# Changing a nanobody against a viral phosphatase

The starting design is a nanobody that sits against a mostly helical face of its target, the catalytic domain of a dual specificity phosphatase from a viral metagenome. All structures and binding effects here are computed, and it would take experiments to confirm them.

The target sequence: MSQVTENIWIGSYQDVCNDELLNERKITHVLCCGEELDLRAGYPYSKDRIGHKIPIEDNMADEKTLDRFMEGAAKLNEWISQGRRIIVHCMAGMSRSVSVVITYLIVYKGWSYQTAYTLVKLRRWQTNIHPEFVELLEEMNPSFTHP

The starting nanobody: QVQLVESGGGLVQAGGSLRLSCAASGRTSDILAMGWFRQAPGKEREIVGAIIHPPGFTYYADSVRGRVTISRDYAQNTVYLQMNSLKPEDTAVYYCAALVEFRGGSSHYLTSQFYWGQGTQVTVSS

Predicted starting complex, target first:
Amino acid sequence: MSQVTENIWIGSYQDVCNDELLNERKITHVLCCGEELDLRAGYPYSKDRIGHKIPIEDNMADEKTLDRFMEGAAKLNEWISQGRRIIVHCMAGMSRSVSVVITYLIVYKGWSYQTAYTLVKLRRWQTNIHPEFVELLEEMNPSFTHP
Amino acid sequence: QVQLVESGGGLVQAGGSLRLSCAASGRTSDILAMGWFRQAPGKEREIVGAIIHPPGFTYYADSVRGRVTISRDYAQNTVYLQMNSLKPEDTAVYYCAALVEFRGGSSHYLTSQFYWGQGTQVTVSS
Repeated sequence: MSQVTENIWIGSYQDVCNDELLNERKITHVLCCGEELDLRAGYPYSKDRIGHKIPIEDNMADEKTLDRFMEGAAKLNEWISQGRRIIVHCMAGMSRSVSVVITYLIVYKGWSYQTAYTLVKLRRWQTNIHPEFVELLEEMNPSFTHP
Repeated sequence: QVQLVESGGGLVQAGGSLRLSCAASGRTSDILAMGWFRQAPGKEREIVGAIIHPPGFTYYADSVRGRVTISRDYAQNTVYLQMNSLKPEDTAVYYCAALVEFRGGSSHYLTSQFYWGQGTQVTVSS
């Protein structure tokens, strides 16, 4: 799992299932960005951590995807304003979770898409955003701030 | 293709300072960021810091915050790492890195790839 800002980590489903790893980072809040991911018994945030799920479809954008990116970003903004330590994840931690974090950086921190992408990629080399998500992310901060 | 050549490594006593430099050549117009990573024996490669272009935003790892400064000479495509108050735990091979933009057939699709220098040894003795 990768710390991308002071309060935000990005990781895989395997990372969030590793309770010791989360404890070492003092993670208290989990944002799940995968539609296919099930919050079954043994998911490590069910009792000792606060969780929220944004059900985003893997490898495709639909009419709800932008709203879900925005919902995830708003949840991040709420938790960050409270000083929480948050992991944002999907299955691989490469596209959906990254897109939600980039949405937060654009919408709430005023960054361009290129700057937000570059920071996340520097901290998490595994970053590989699906092209349909990139199209949505670039429209959020329309080109007035060329990086 | 981007080529990176590091220099400035060596042996220094604890509390000392060292300045690393990295010259980039080749197709440098597509560089999104330049920076430094390090790898100590038996450890994974970790970021030290980077400068993102544009707008010249700098990032530093917590382990070195306040002790290092990254600067870039755009005319010579060179990035510098000034390290102060060095500790024995800073001993590592230091790698220059460039994150290079690639666009697909659509101008809206952004991908990137890291290019690496060969590394320069920094050894901090007590």

Numbering runs sequentially along each chain, not by an antibody scheme. The nanobody's Ala33, Ala50, Ile52, Leu99 and Phe114 gather around the target's Leu122. In CDR2, Tyr59 hydrogen-bonds to target Arg123. In CDR3, Tyr109 rests on target Pro131, while Leu110 and Ser112 meet target Tyr117. Each mutant is compared with the template, meaning the best design so far.

1. Do A50F and Y59W together damage the interface? Yes, predicted binding suffers. In the template, Ala50 touches the target's Leu122 and Tyr59 bonds to its Arg123, but the mutant cannot be placed reliably on the target. Larger rings may crowd this patch, though neither change can be blamed individually.

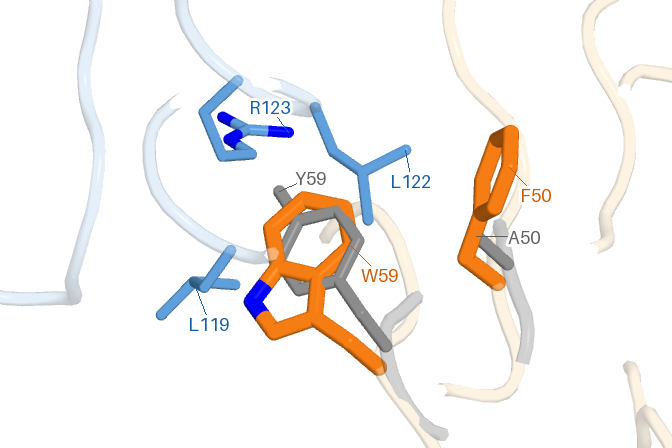
A50F and Y59W beside target Leu119, Leu122 and Arg123, with old side chains in gray, new ones in orange and target residues in blue. Throughout, dashed lines are the polar contacts of just the one model drawn; the description keeps to bonds found in a majority of the models.

2. How should a mutant with Y59H and L99W rank against the template? Far below it in predicted binding. Tyr59 meets target Arg123, and Leu99 in CDR3 nestles among target Thr118, Lys121 and Leu122. With both replaced, no dependable bound arrangement emerges. Tryptophan may be too bulky for the leucine's space, but this pair does not separate the changes.

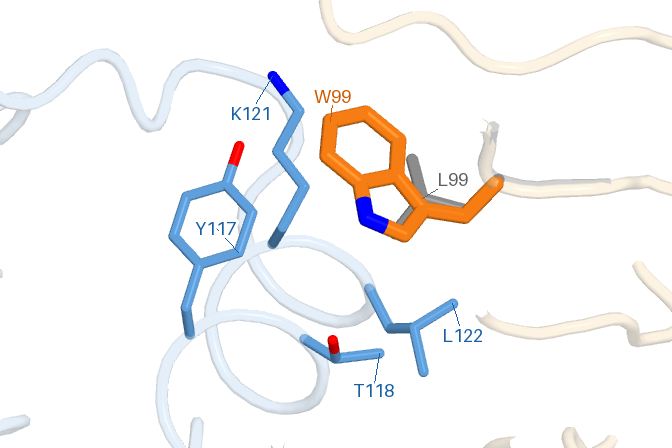
L99W laid onto the template's pose, with target Tyr117, Thr118, Lys121 and Leu122.

3. How is binding affected by L32G? Negatively, the prediction says. Leu32 in CDR1 leans on target Gln114, whereas glycine only grazes target Thr118. The nanobody's Glu101 gains hydrogen bonds to both, but these apparently cannot make up for a missing side chain and a potentially looser loop.

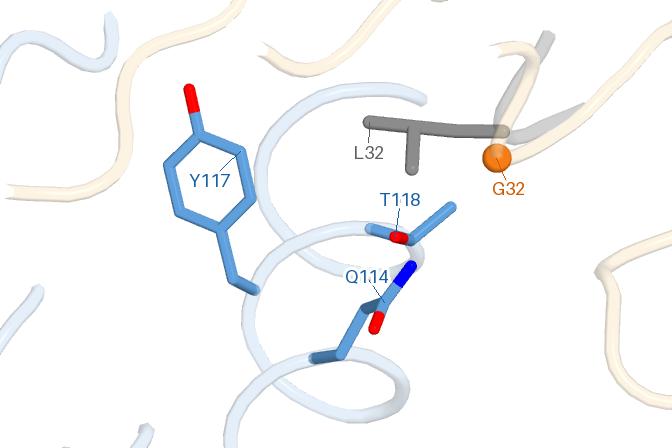
L32G with target Gln114, Tyr117 and Thr118.

4. Does S112V harm the interface? Yes, binding is expected to suffer badly. Ser112 sits against target Tyr117 and hydrogen-bonds to it, while the valine mutant finds no convincing fit. Valine lacks the hydroxyl and branches close to the backbone, so this spot probably suits something small and polar.

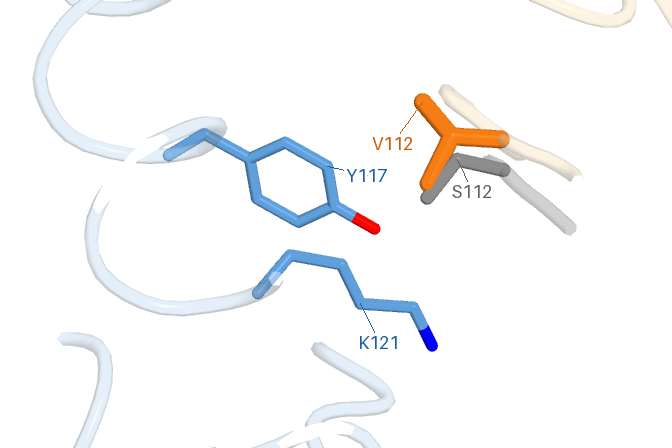
S112V with target Tyr117 and Lys121.

5. Where does G104L rank against the template? Above it in predicted binding, so this mutant becomes the template. Neither glycine nor leucine at this CDR3 position keeps in contact with the target, but nearby Ser107 now touches and hydrogen-bonds to target Glu135. The benefit may be indirect, with leucine restricting a loop that glycine leaves flexible.

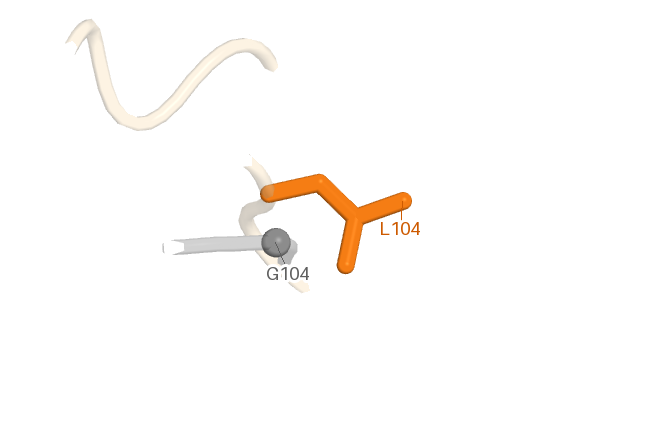
G104L, with no target residue near enough to draw.

6. What does Y109S do to binding? It weakens it sharply in the prediction. The tyrosine ring lies across target Pro131 and Val134, a nonpolar patch that serine scarcely reaches. The nanobody also loses Arg103's salt bridge to target Glu138 and Ser107's contact with target Glu135, suggesting that the ring steadies this stretch of CDR3.

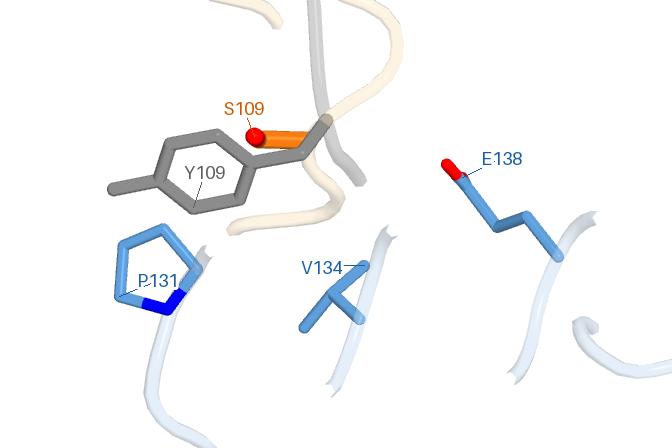
Y109S with target Pro131, Val134 and Glu138.

7. Is F57M damaging to the interface? No, it is predicted to help, and it is carried forward. Phe57 in CDR2 touches target Trp111 in the starting design but has no lasting contact in the current template. Methionine reaches Trp111 again, perhaps because its flexible chain adapts better than a rigid ring. The gain comes despite Tyr59 slipping off target Leu119.

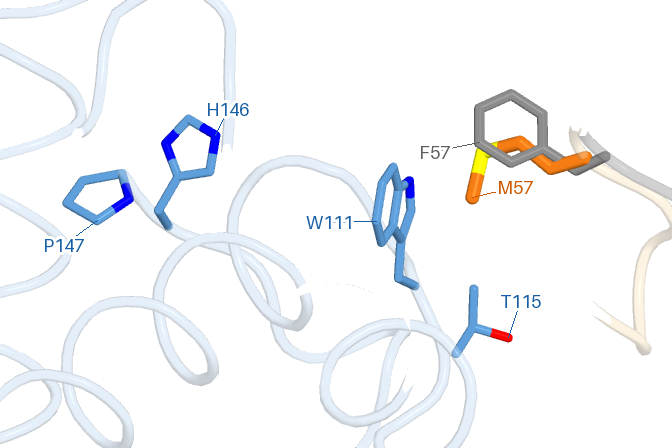
F57M with target Trp111, Thr115, His146 and Pro147.

8. How does P54V compare with the template? Its computed binding ranks lower. Proline and valine at this CDR2 position both make a backbone hydrogen bond to target Thr115, so the contacts do not explain the drop.

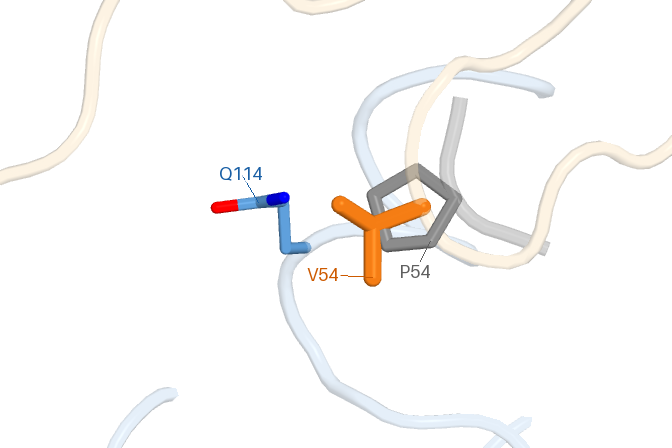
P54V with target Gln114.

9. How does binding respond to P54V combined with Y59H? Positively, by the prediction, and both changes enter the template. Val54 keeps the backbone bond to target Thr115. Tyr59 by now only rests against target Arg123, whereas the smaller histidine hydrogen-bonds to it and also touches target Leu119. Since P54V alone does worse on the same template, the credit appears to belong to His59, at least alongside valine. That also makes L99W the likelier culprit in mutant 2.

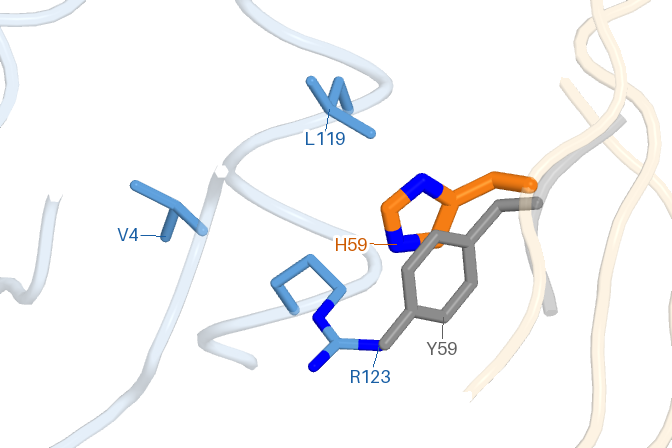
Y59H with target Val4, Leu119 and Arg123.

10. Does E101K hurt the interface? No, predicted binding holds about steady, and the template keeps Glu101. Either side chain at this CDR3 position merely brushes target Gln114, which may be why reversing the charge matters so little. Elsewhere, Leu32 gains contact with target Tyr117 as Leu110 loses it with target Gln114.

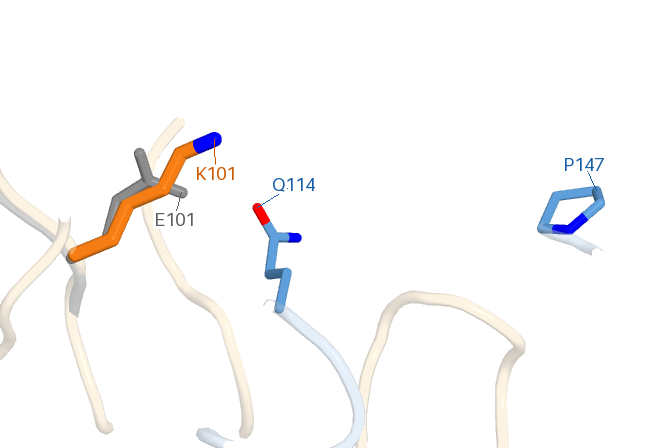
E101K with target Gln114 and Pro147.

11. Where should H59E be placed relative to the template? Higher in predicted binding, so it takes over. Glutamate keeps the contact with target Leu119 and forms a salt bridge with the positively charged target Arg123. The nanobody's framework joins in too: Phe37 meets target Leu122, and the backbone of Tyr60 hydrogen-bonds to Arg123. These gains seem to outweigh any repulsion from the nanobody's Arg65, now close to that same arginine.

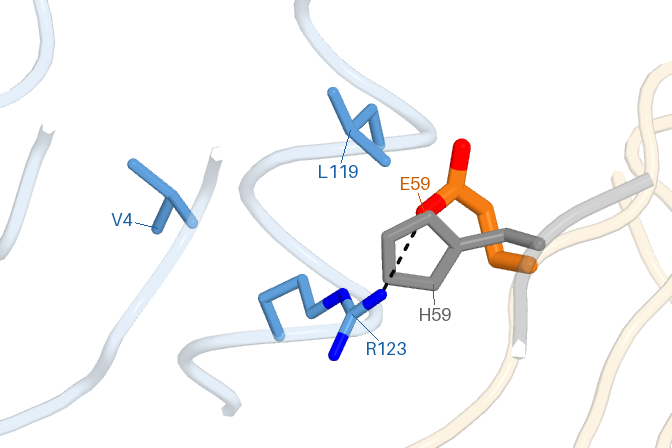
H59E with target Val4, Leu119 and Arg123.

12. What happens to binding with I52V and S112Y? It is predicted to weaken. Ile52 spans target Thr118, Leu119 and Leu122, but the shorter valine reaches only Thr118. Tyr112 lies against target Tyr113, Gln114 and Tyr117 without serine's hydrogen bonds to Tyr117. Framework residues Arg45 and Ile47 pick up target Trp125 and Leu122, respectively, while the nanobody's Val54, Met57 and Ser107 lose contacts. The whole nanobody may have shifted, and either change could be responsible.

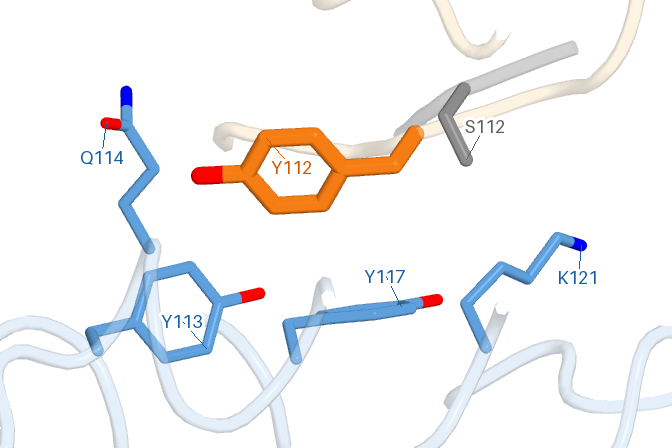
S112Y with target Tyr113, Gln114, Tyr117 and Lys121.

13. Would L110F damage the interface? No, binding is expected to stay about the same, and Leu110 remains. Both hydrophobic side chains cover target Tyr113, Gln114 and Tyr117, so there seems to be room for a ring. Ser107 lets go of target Glu135 at no clear cost, suggesting that this contact is not essential.

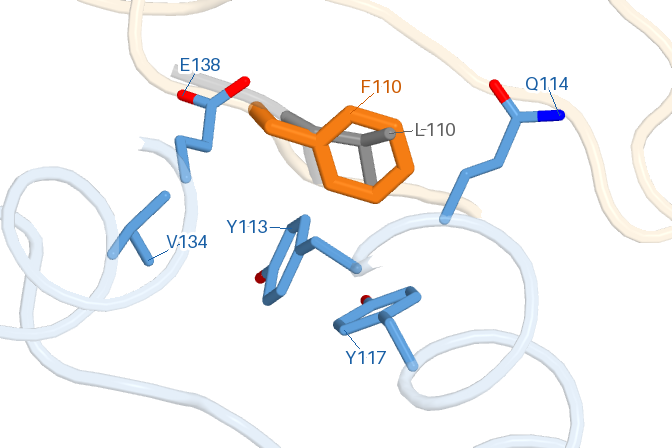
L110F with target Tyr113, Gln114, Tyr117, Val134 and Glu138.

14. How does E59Q rank beside the template? About level in computed binding, so Glu59 stays. Glutamine still touches target Leu119 and replaces the salt bridge to target Arg123 with a hydrogen bond. A polar group with the right reach may matter more here than a negative charge.

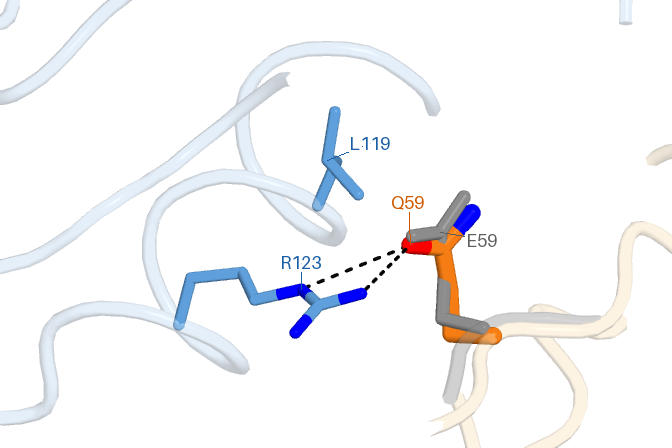
E59Q with target Leu119 and Arg123.

15. How is binding affected by R103N? For the worse, according to the prediction. Arg103 in CDR3 forms a salt bridge with target Glu138, while the shorter, neutral asparagine makes no consistent contact. Ser107 also parts from target Glu135, and Leu110 from target Gln114. Arginine's length and charge probably help tether the loop.

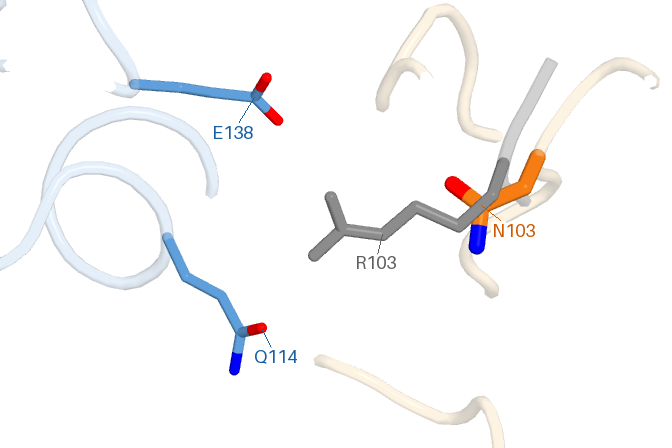
R103N with target Gln114 and Glu138.

The best design overall is mutant 11, which carries P54V, F57M, Y59E and G104L. It is predicted to bind far better than the starting nanobody, and its interface is modelled with confidence.

Its sequence: QVQLVESGGGLVQAGGSLRLSCAASGRTSDILAMGWFRQAPGKEREIVGAIIHVPGMTEYADSVRGRVTISRDYAQNTVYLQMNSLKPEDTAVYYCAALVEFRLGSSHYLTSQFYWGQGTQVTVSS

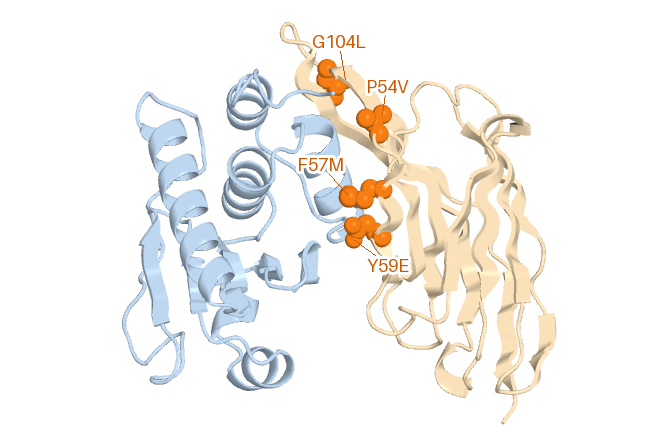
The final complex, with the target in pale blue, the nanobody in pale orange and the side chains that differ from the start as orange spheres.

So what does this target want? The predictions favor a close nonpolar fit around its Leu122 and neighbors, supplied by the nanobody's Ala33, Phe37, Ala50, Ile52, Leu99 and Phe114. In CDR2, they favor methionine at 57 against target Trp111, and glutamate or glutamine at 59 to engage target Arg123. In CDR3, they favor arginine at 103 for target Glu138, tyrosine at 109 over target Pro131 and Val134, and a small hydrogen-bonding serine at 112 beside target Tyr117. Leucine does better than glycine at 104 even without a steady contact, while 110 accepts leucine or phenylalanine and 101 tolerates either charge.

The predictions argue against trimming the nanobody's Leu32, Arg103 or Tyr109, and against valine at 112. Large rings at 50, 59, 99 or 112 and a shorter side chain at 52 also look risky, though the evidence for those comes only from paired changes.